The starting design is a 94-residue helical minibinder, modelled against the molybdopterin synthase sulfur carrier subunit from Actinomycetes.

Target sequence: MAGSQLTVRYFAAARAAAGTGEETVEATGSVDELVDVLVAVHGERLAHVLKVASFLVDGTAWHDHQAPLPAGVTVDVLPPFAGG

Starting binder: SPANKRKLKKVLRRVIKFVSDDPGLAEILSTFLGQVDALSNQNAVDLATFLIIILEAQKKKGPEEAEKERLLAELRELVEAFEAEVAEERARAQ

Co-folded model of the target and the binder:
Amino acid sequence: MAGSQLTVRYFAAARAAAGTGEETVEATGSVDELVDVLVAVHGERLAHVLKVASFLVDGTAWHDHQAPLPAGVTVDVLPPFAGG
Amino acid sequence: SPANKRKLKKVLRRVIKFVSDDPGLAEILSTFLGQVDALSNQNAVDLATFLIIILEAQKKKGPEEAEKERLLAELRELVEAFEAEVAEERARAQ
Repeated sequence: MAGSQLTVRYFAAARAAAGTGEETVEATGSVDELVDVLVAVHGERLAHVLKVASFLVDGTAWHDHQAPLPAGVTVDVLPPFAGG
Repeated sequence: SPANKRKLKKVLRRVIKFVSDDPGLAEILSTFLGQVDALSNQNAVDLATFLIIILEAQKKKGPEEAEKERLLAELRELVEAFEAEVAEERARAQ
């Protein structure tokens, strides 16, 4: 358990698809890599949600999903809140 | 309720103005404003709770700190109101 970790918080349809509102995962280098890990863990329902979600990293909008993602941050997964 | 959704829209507009120094965040929140009327009560709780989290992370001083505290108070009341509506829905469904 010595590795770095991220906290992922899920809202609206993402919370429903993940089956939880929050979890910790091993740190990834980017949001794109995080998405791959989360899809592998949670399956296609979450994958569909993540395609339309916005992401915050420590409360800041994170638009470049390839940009280096610091270890220890909190990532908020924000799909559309309506329709879910 | 429509009344609680109207209050949520008013608070959300003020939050958008409050975080306007982060245009990416302001843009994201603006898309949520258009969704409010269609929210389920649980998703309204989720949105109001998220807004609390965002505001608590904002470091402001002077008059902006007072506005932050007013927004937080209003959002906490809205969370309670929407949570009550969720509980009523669950009671009716059983």

The binder docks through helices 2 and 3. Its Leu25, Ile28, Phe50, Ile53 and Ile54 cover a strand surface made of target Arg9, Phe11, Ser54, Leu56 and Leu78. Binder Phe32, Gln35, Leu39, Asn43 and Leu47 gather around Phe81 in a target loop, while binder Asp46 pairs with Arg15 on a target helix.

All structures and binding outcomes here are computed, and none has been checked by experiment. Each variant is compared with the parent sequence, meaning the best design up to that point.

## Variant 1: Gln35Tyr

Gln35, on binder helix 2, lies against target Pro80 and Ala82 and hydrogen-bonds to the backbone of Phe81 and Ala82. In terms of predicted binding, Gln35Tyr is a step backward from the parent sequence. The variant cannot be placed reliably, so its contacts are unknown. A bulky ring probably cannot reproduce the amide's bonds to the loop.

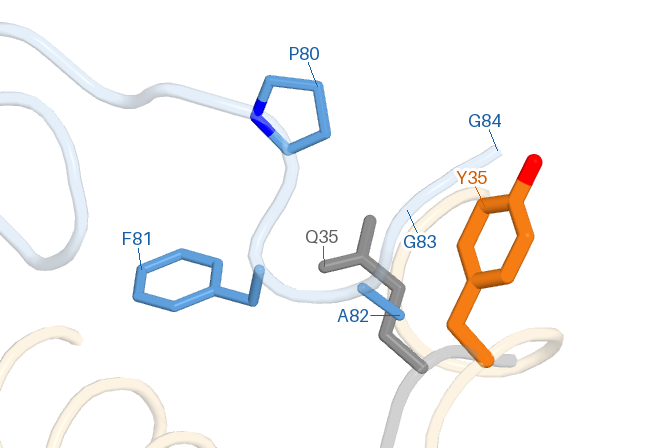
Gln35Tyr, with the old side chain in gray, the new one in orange and target residues Pro80 through Gly84 in blue. Dashes in these pictures mark polar contacts in a single prediction; the text follows the consensus of the predictions, so the two can differ.

## Variant 2: Gln35Leu

The binder is changed by Gln35Leu, giving the same loop-binding position a nonpolar side chain of similar size. What follows for modelled binding is impairment. Again, no trustworthy pose emerges. Since leucine also falls short, the missing amide is a likelier explanation than bulk alone, and Gln35 stays.

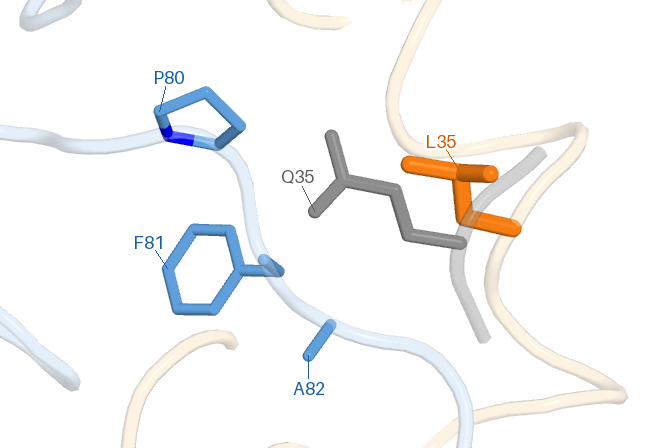
Gln35Leu beside target Pro80, Phe81 and Ala82.

## Variant 3: Asp46Phe

Asp46, on binder helix 3, forms a salt bridge with target Arg15, hydrogen-bonds to the Ala12 backbone and touches Phe81. Per the model, Asp46Phe probably impairs recognition of the target. The resulting pose is too uncertain to read, but phenylalanine can supply neither polar interaction, which plausibly accounts for the loss.

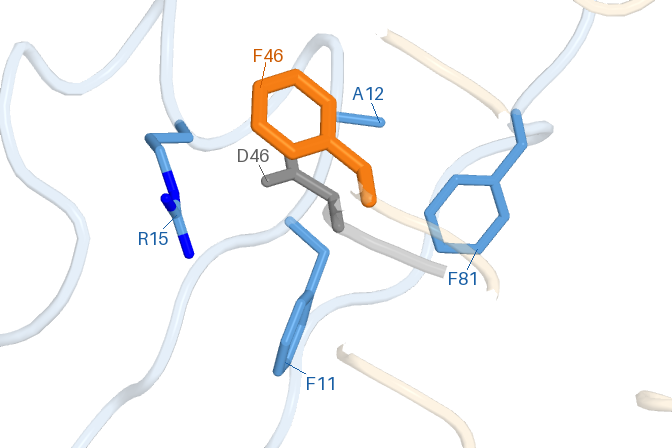
Asp46Phe with target Phe11, Ala12, Arg15 and Phe81.

## Variant 4: Ile53Phe

Ile53, on binder helix 3, rests on target strand residues Arg9 and Phe11. For predicted binding, Ile53Phe is an improvement over the parent sequence and is carried forward. The ring meets the same partners. Its broad face may fit them better, since aromatic rings associate well with both arginine and other rings.

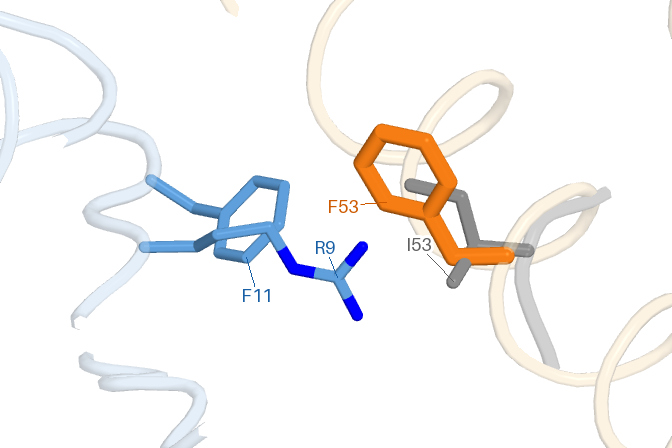
Ile53Phe next to target Arg9 and Phe11.

## Variant 5: Phe32Pro

Phe32Pro replaces a ring on binder helix 2 that leans on target Phe81. The expected consequence is weaker binding. Proline still touches Phe81, while binder Ile28 gains target Ala61 and binder Gln35 loses target Pro80. Proline lacks a backbone NH and probably distorts the helix.

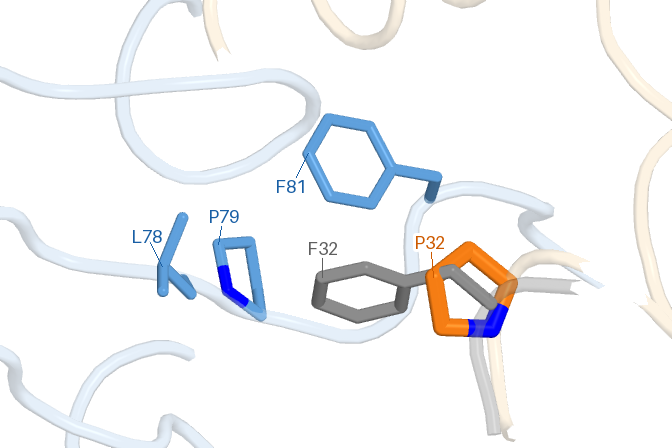
Phe32Pro near target Leu78, Pro79 and Phe81.

## Variant 6: Phe50Tyr

In the parent sequence, Phe50 on binder helix 3 contacts target Phe11, Leu56, Asp76 and Leu78. According to the model, Phe50Tyr probably impairs recognition severely. Tyrosine keeps those partners and adds Phe81, but target Ala12 loses its contact with binder Asn43 and its hydrogen bond to binder Asp46. The extra hydroxyl may crowd the site and shift the helix.

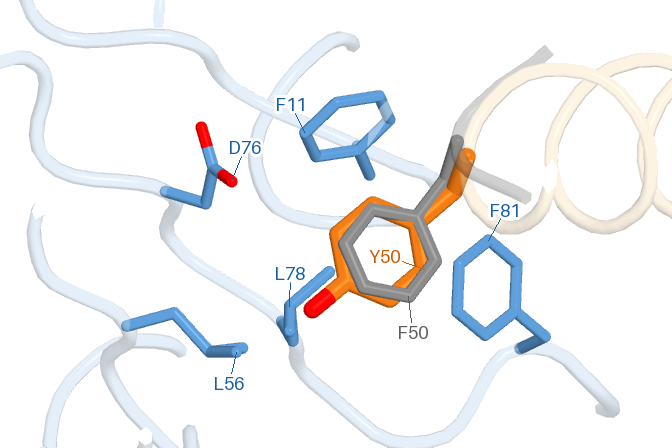
Phe50Tyr among target Phe11, Leu56, Asp76, Leu78 and Phe81.

## Variant 7: Ile28Val

Ile28, on binder helix 2, sits against target Ser54. In computed binding, Ile28Val is a step down from the parent sequence. Valine loses Ser54 and only grazes target Leu56 and Ala61, suggesting that isoleucine's extra carbon is needed to reach the strand.

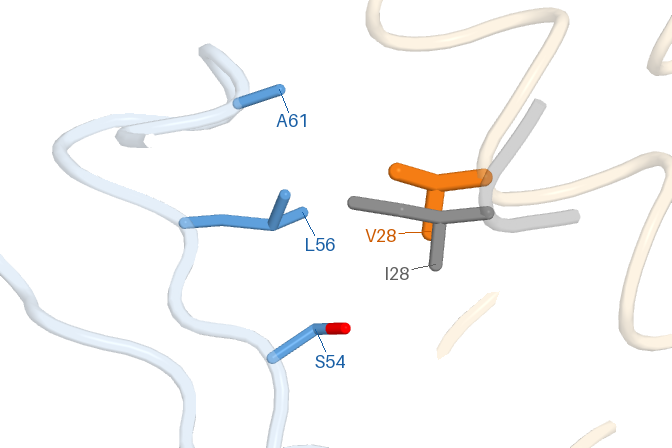
Ile28Val with target Ser54, Leu56 and Ala61.

## Variant 8: Phe32Ile

Phe32Ile swaps the binder ring beside target Phe81 for a branched aliphatic side chain. What follows for predicted binding is enhancement, and Ile32 joins Phe53 in the parent sequence.

Isoleucine keeps the Phe81 contact, and binder Asp22 gains a hydrogen bond to the target Ala61 backbone. Binder Gln35 and Asp46 lose touch with target Pro80 and Phe81, respectively. A smaller hydrophobic residue that, unlike proline, preserves the helix may let the binder settle more favorably.

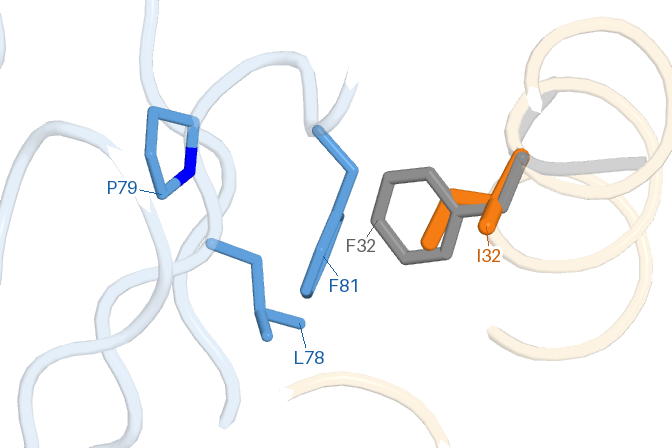
Phe32Ile near target Leu78, Pro79 and Phe81.

## Variant 9: Asp46Glu

Binder Asp46 still bonds to the target Ala12 backbone and pairs with Arg15. The model indicates that Asp46Glu probably weakens recognition greatly. Glutamate retains the backbone bond but loses the salt bridge. The charge is unchanged, so the longer side chain seems unable to position its carboxylate for both partners.

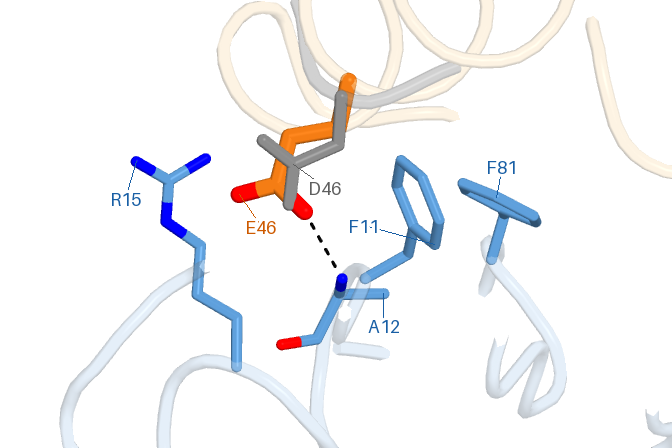
Asp46Glu with target Phe11, Ala12, Arg15 and Phe81.

## Variant 10: Phe53Asn

In the current parent sequence, binder Phe53 lies against target Arg9. In terms of modelled binding, Phe53Asn is a large step backward. Asparagine still reaches Arg9, so the contacts alone do not explain the drop. A small polar amide presumably covers this surface less well than isoleucine or a ring.

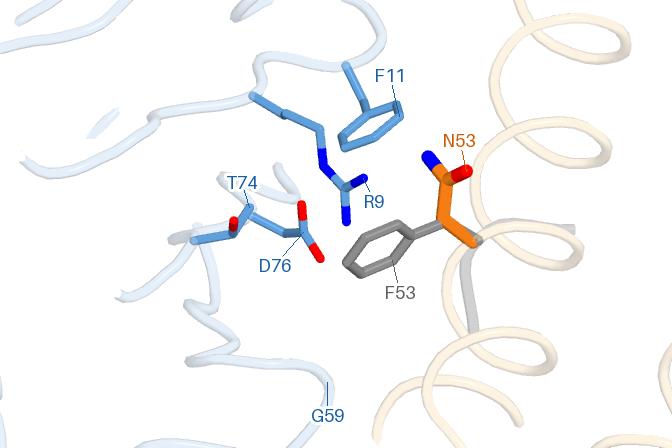
Phe53Asn with target Arg9, Phe11, Gly59, Thr74 and Asp76.

## Variant 11: Phe50Ala

The binder is changed by Phe50Ala, removing the ring that touches target Phe11, Leu56, Asp76 and Leu78. The predicted result is a large enhancement of binding, and Ala50 enters the parent sequence.

Alanine touches only Phe11. Elsewhere, binder Gln42 now meets target Arg15, and binder Gln58 hydrogen-bonds to the target Gly59 backbone. These gains lie on either side of position 50, suggesting that the ring was propping helix 3 away from the target. That reading also fits the poor result with the still larger tyrosine. A residue with many neighbors can be an obstacle.

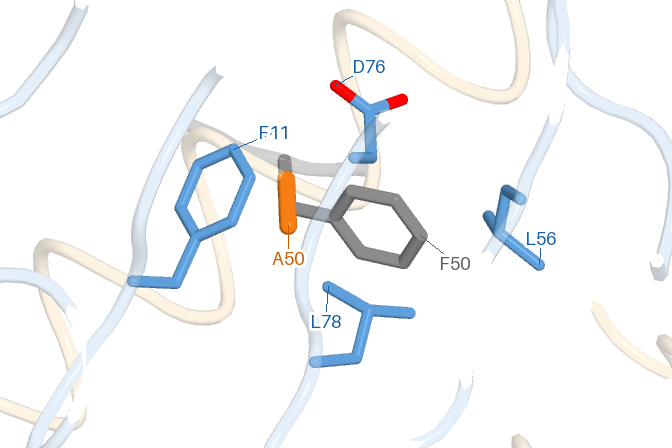
Phe50Ala among target Phe11, Leu56, Asp76 and Leu78.

## Variant 12: Gln42Arg

Gln42, early in binder helix 3, rests against target Arg15. Per the model, Gln42Arg probably leaves recognition intact, and the parent sequence is unchanged. Arginine keeps the contact while bringing like charges together. Solvent exposure or side-chain flexibility may soften the repulsion.

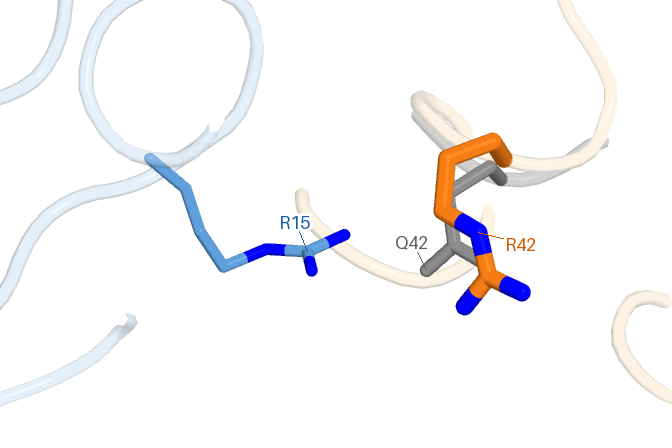
Gln42Arg beside target Arg15.

## Variant 13: Asp46Asn

Binder Asp46 now nestles against target Phe11 and Ala12, keeping its Ala12 backbone bond and Arg15 salt bridge. For predicted binding, Asp46Asn is a major setback relative to the parent sequence.

Asparagine touches target Ala12 and Phe81 and hydrogen-bonds to Arg15, but the salt bridge and backbone bond are gone. Binder Leu39 gains target Ala82, while binder Gln42 and Asn43 lose target Arg15 and Ala12, respectively. Together with the glutamate result, this suggests that the site needs both aspartate's charge and its length.

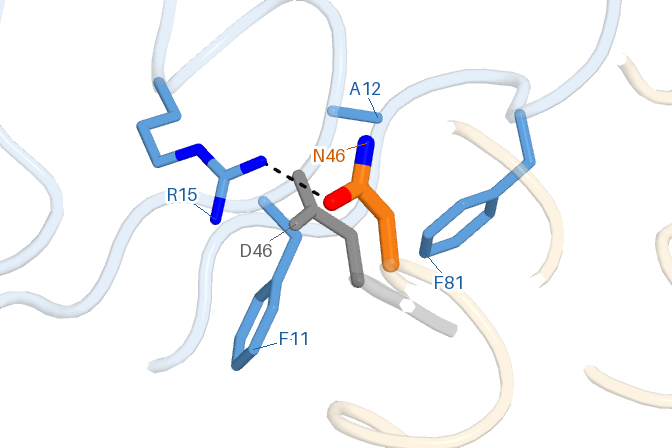
Asp46Asn with target Phe11, Ala12, Arg15 and Phe81.

## Variant 14: Leu25Trp

Leu25Trp enlarges a side chain on binder helix 2 that contacts target Leu56. What follows for computed binding is severe impairment. Tryptophan spreads over target Leu56, Thr60, Ala61 and Leu78, and binder Ala57 meets target Gly59. However, binder Asp22 and Gln58 lose their hydrogen bonds to the target backbone, and binder Gln42 leaves target Arg15. The indole probably wedges the surfaces out of alignment.

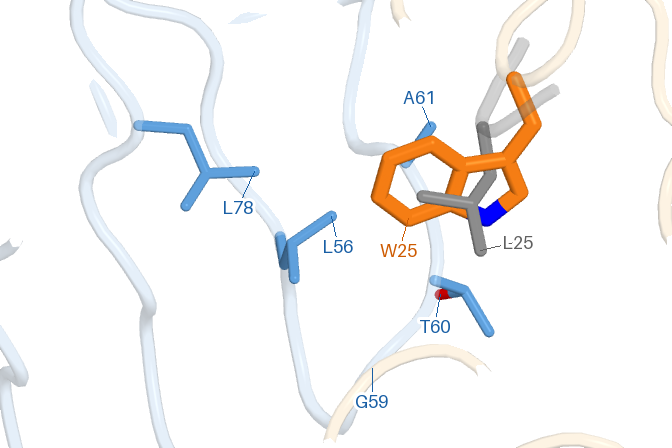
Leu25Trp among target Leu56, Gly59, Thr60, Ala61 and Leu78.

## Variant 15: Phe53Tyr

With Ala50 in place, binder Phe53 contacts target Arg9 and Phe11. The prediction is that Phe53Tyr probably leaves recognition about the same, so Phe53 stays. Tyrosine keeps both partners, although binder Gln42 loses target Arg15. The ring appears to be what matters, with the hydroxyl merely tolerated.

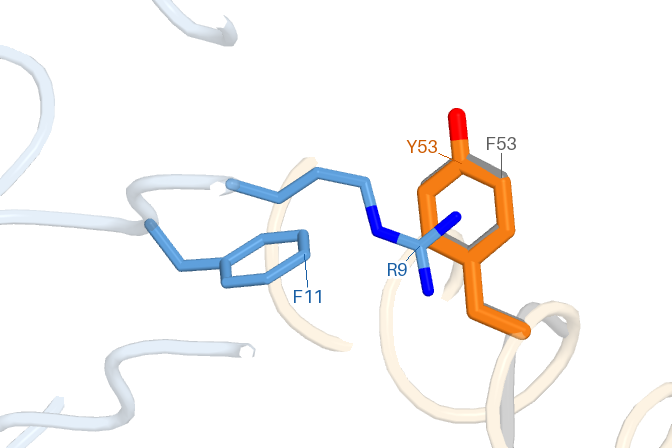
Phe53Tyr next to target Arg9 and Phe11.

## Variant 16: Gln42Met

Binder Gln42 has target Arg15 as its partner. In terms of expected binding, Gln42Met is neither a gain nor a loss relative to the parent sequence, which keeps glutamine. Methionine only brushes Arg15, suggesting that this contact contributes little.

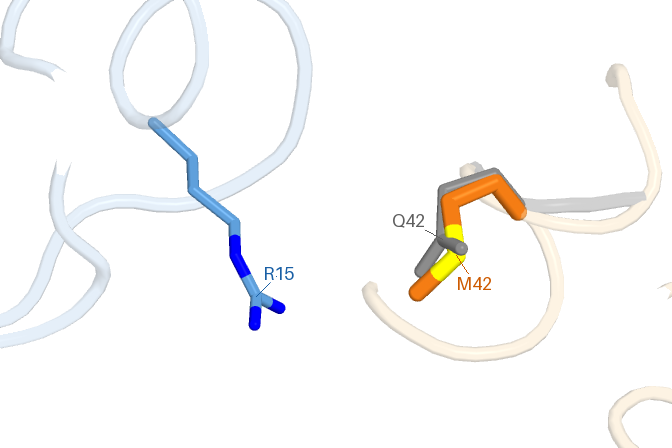
Gln42Met beside target Arg15.

## The resulting design and what the predictions favor

The best design of the series is Phe32Ile+Phe50Ala+Ile53Phe. It is predicted to bind far better than the start, and its interface is modelled with confidence.

Final binder: SPANKRKLKKVLRRVIKFVSDDPGLAEILSTILGQVDALSNQNAVDLATALIFILEAQKKKGPEEAEKERLLAELRELVEAFEAEVAEERARAQ

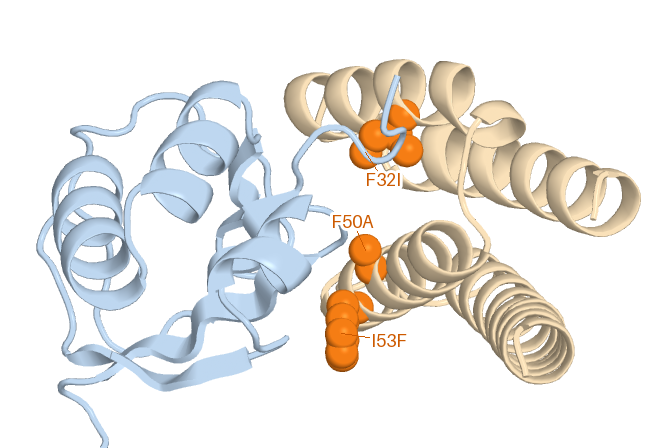
The final complex, with the target in pale blue, the binder in pale orange and the side chains that differ from the start as orange spheres.

On binder helix 3, the predictions favor aspartate at 46 to engage target Arg15 and the Ala12 backbone, a small residue such as alanine at 50, and phenylalanine or tyrosine at 53 over target Arg9 and Phe11. Position 42 accepts glutamine, arginine or methionine about equally.

On binder helix 2, they favor glutamine at 35 for the backbone of target Phe81 and Ala82, along with medium-sized hydrophobic residues: Leu25 on target Leu56, Ile28 on target Ser54 and Ile32 on target Phe81. Binder Asp22, Leu39, Asn43, Leu47, Ile54 and Gln58 complete the modelled interface, though no variant tests them.

The predictions argue against bulky rings at binder positions 25 and 50, proline at 32, a shorter side chain at 28, a small polar one at 53, loss of the amide at 35, and altered charge or length at 46. Overall, they favor side chains sized to let the helices sit close and keep their hydrogen bonds to the target backbone, even where a larger residue would touch more of the surface.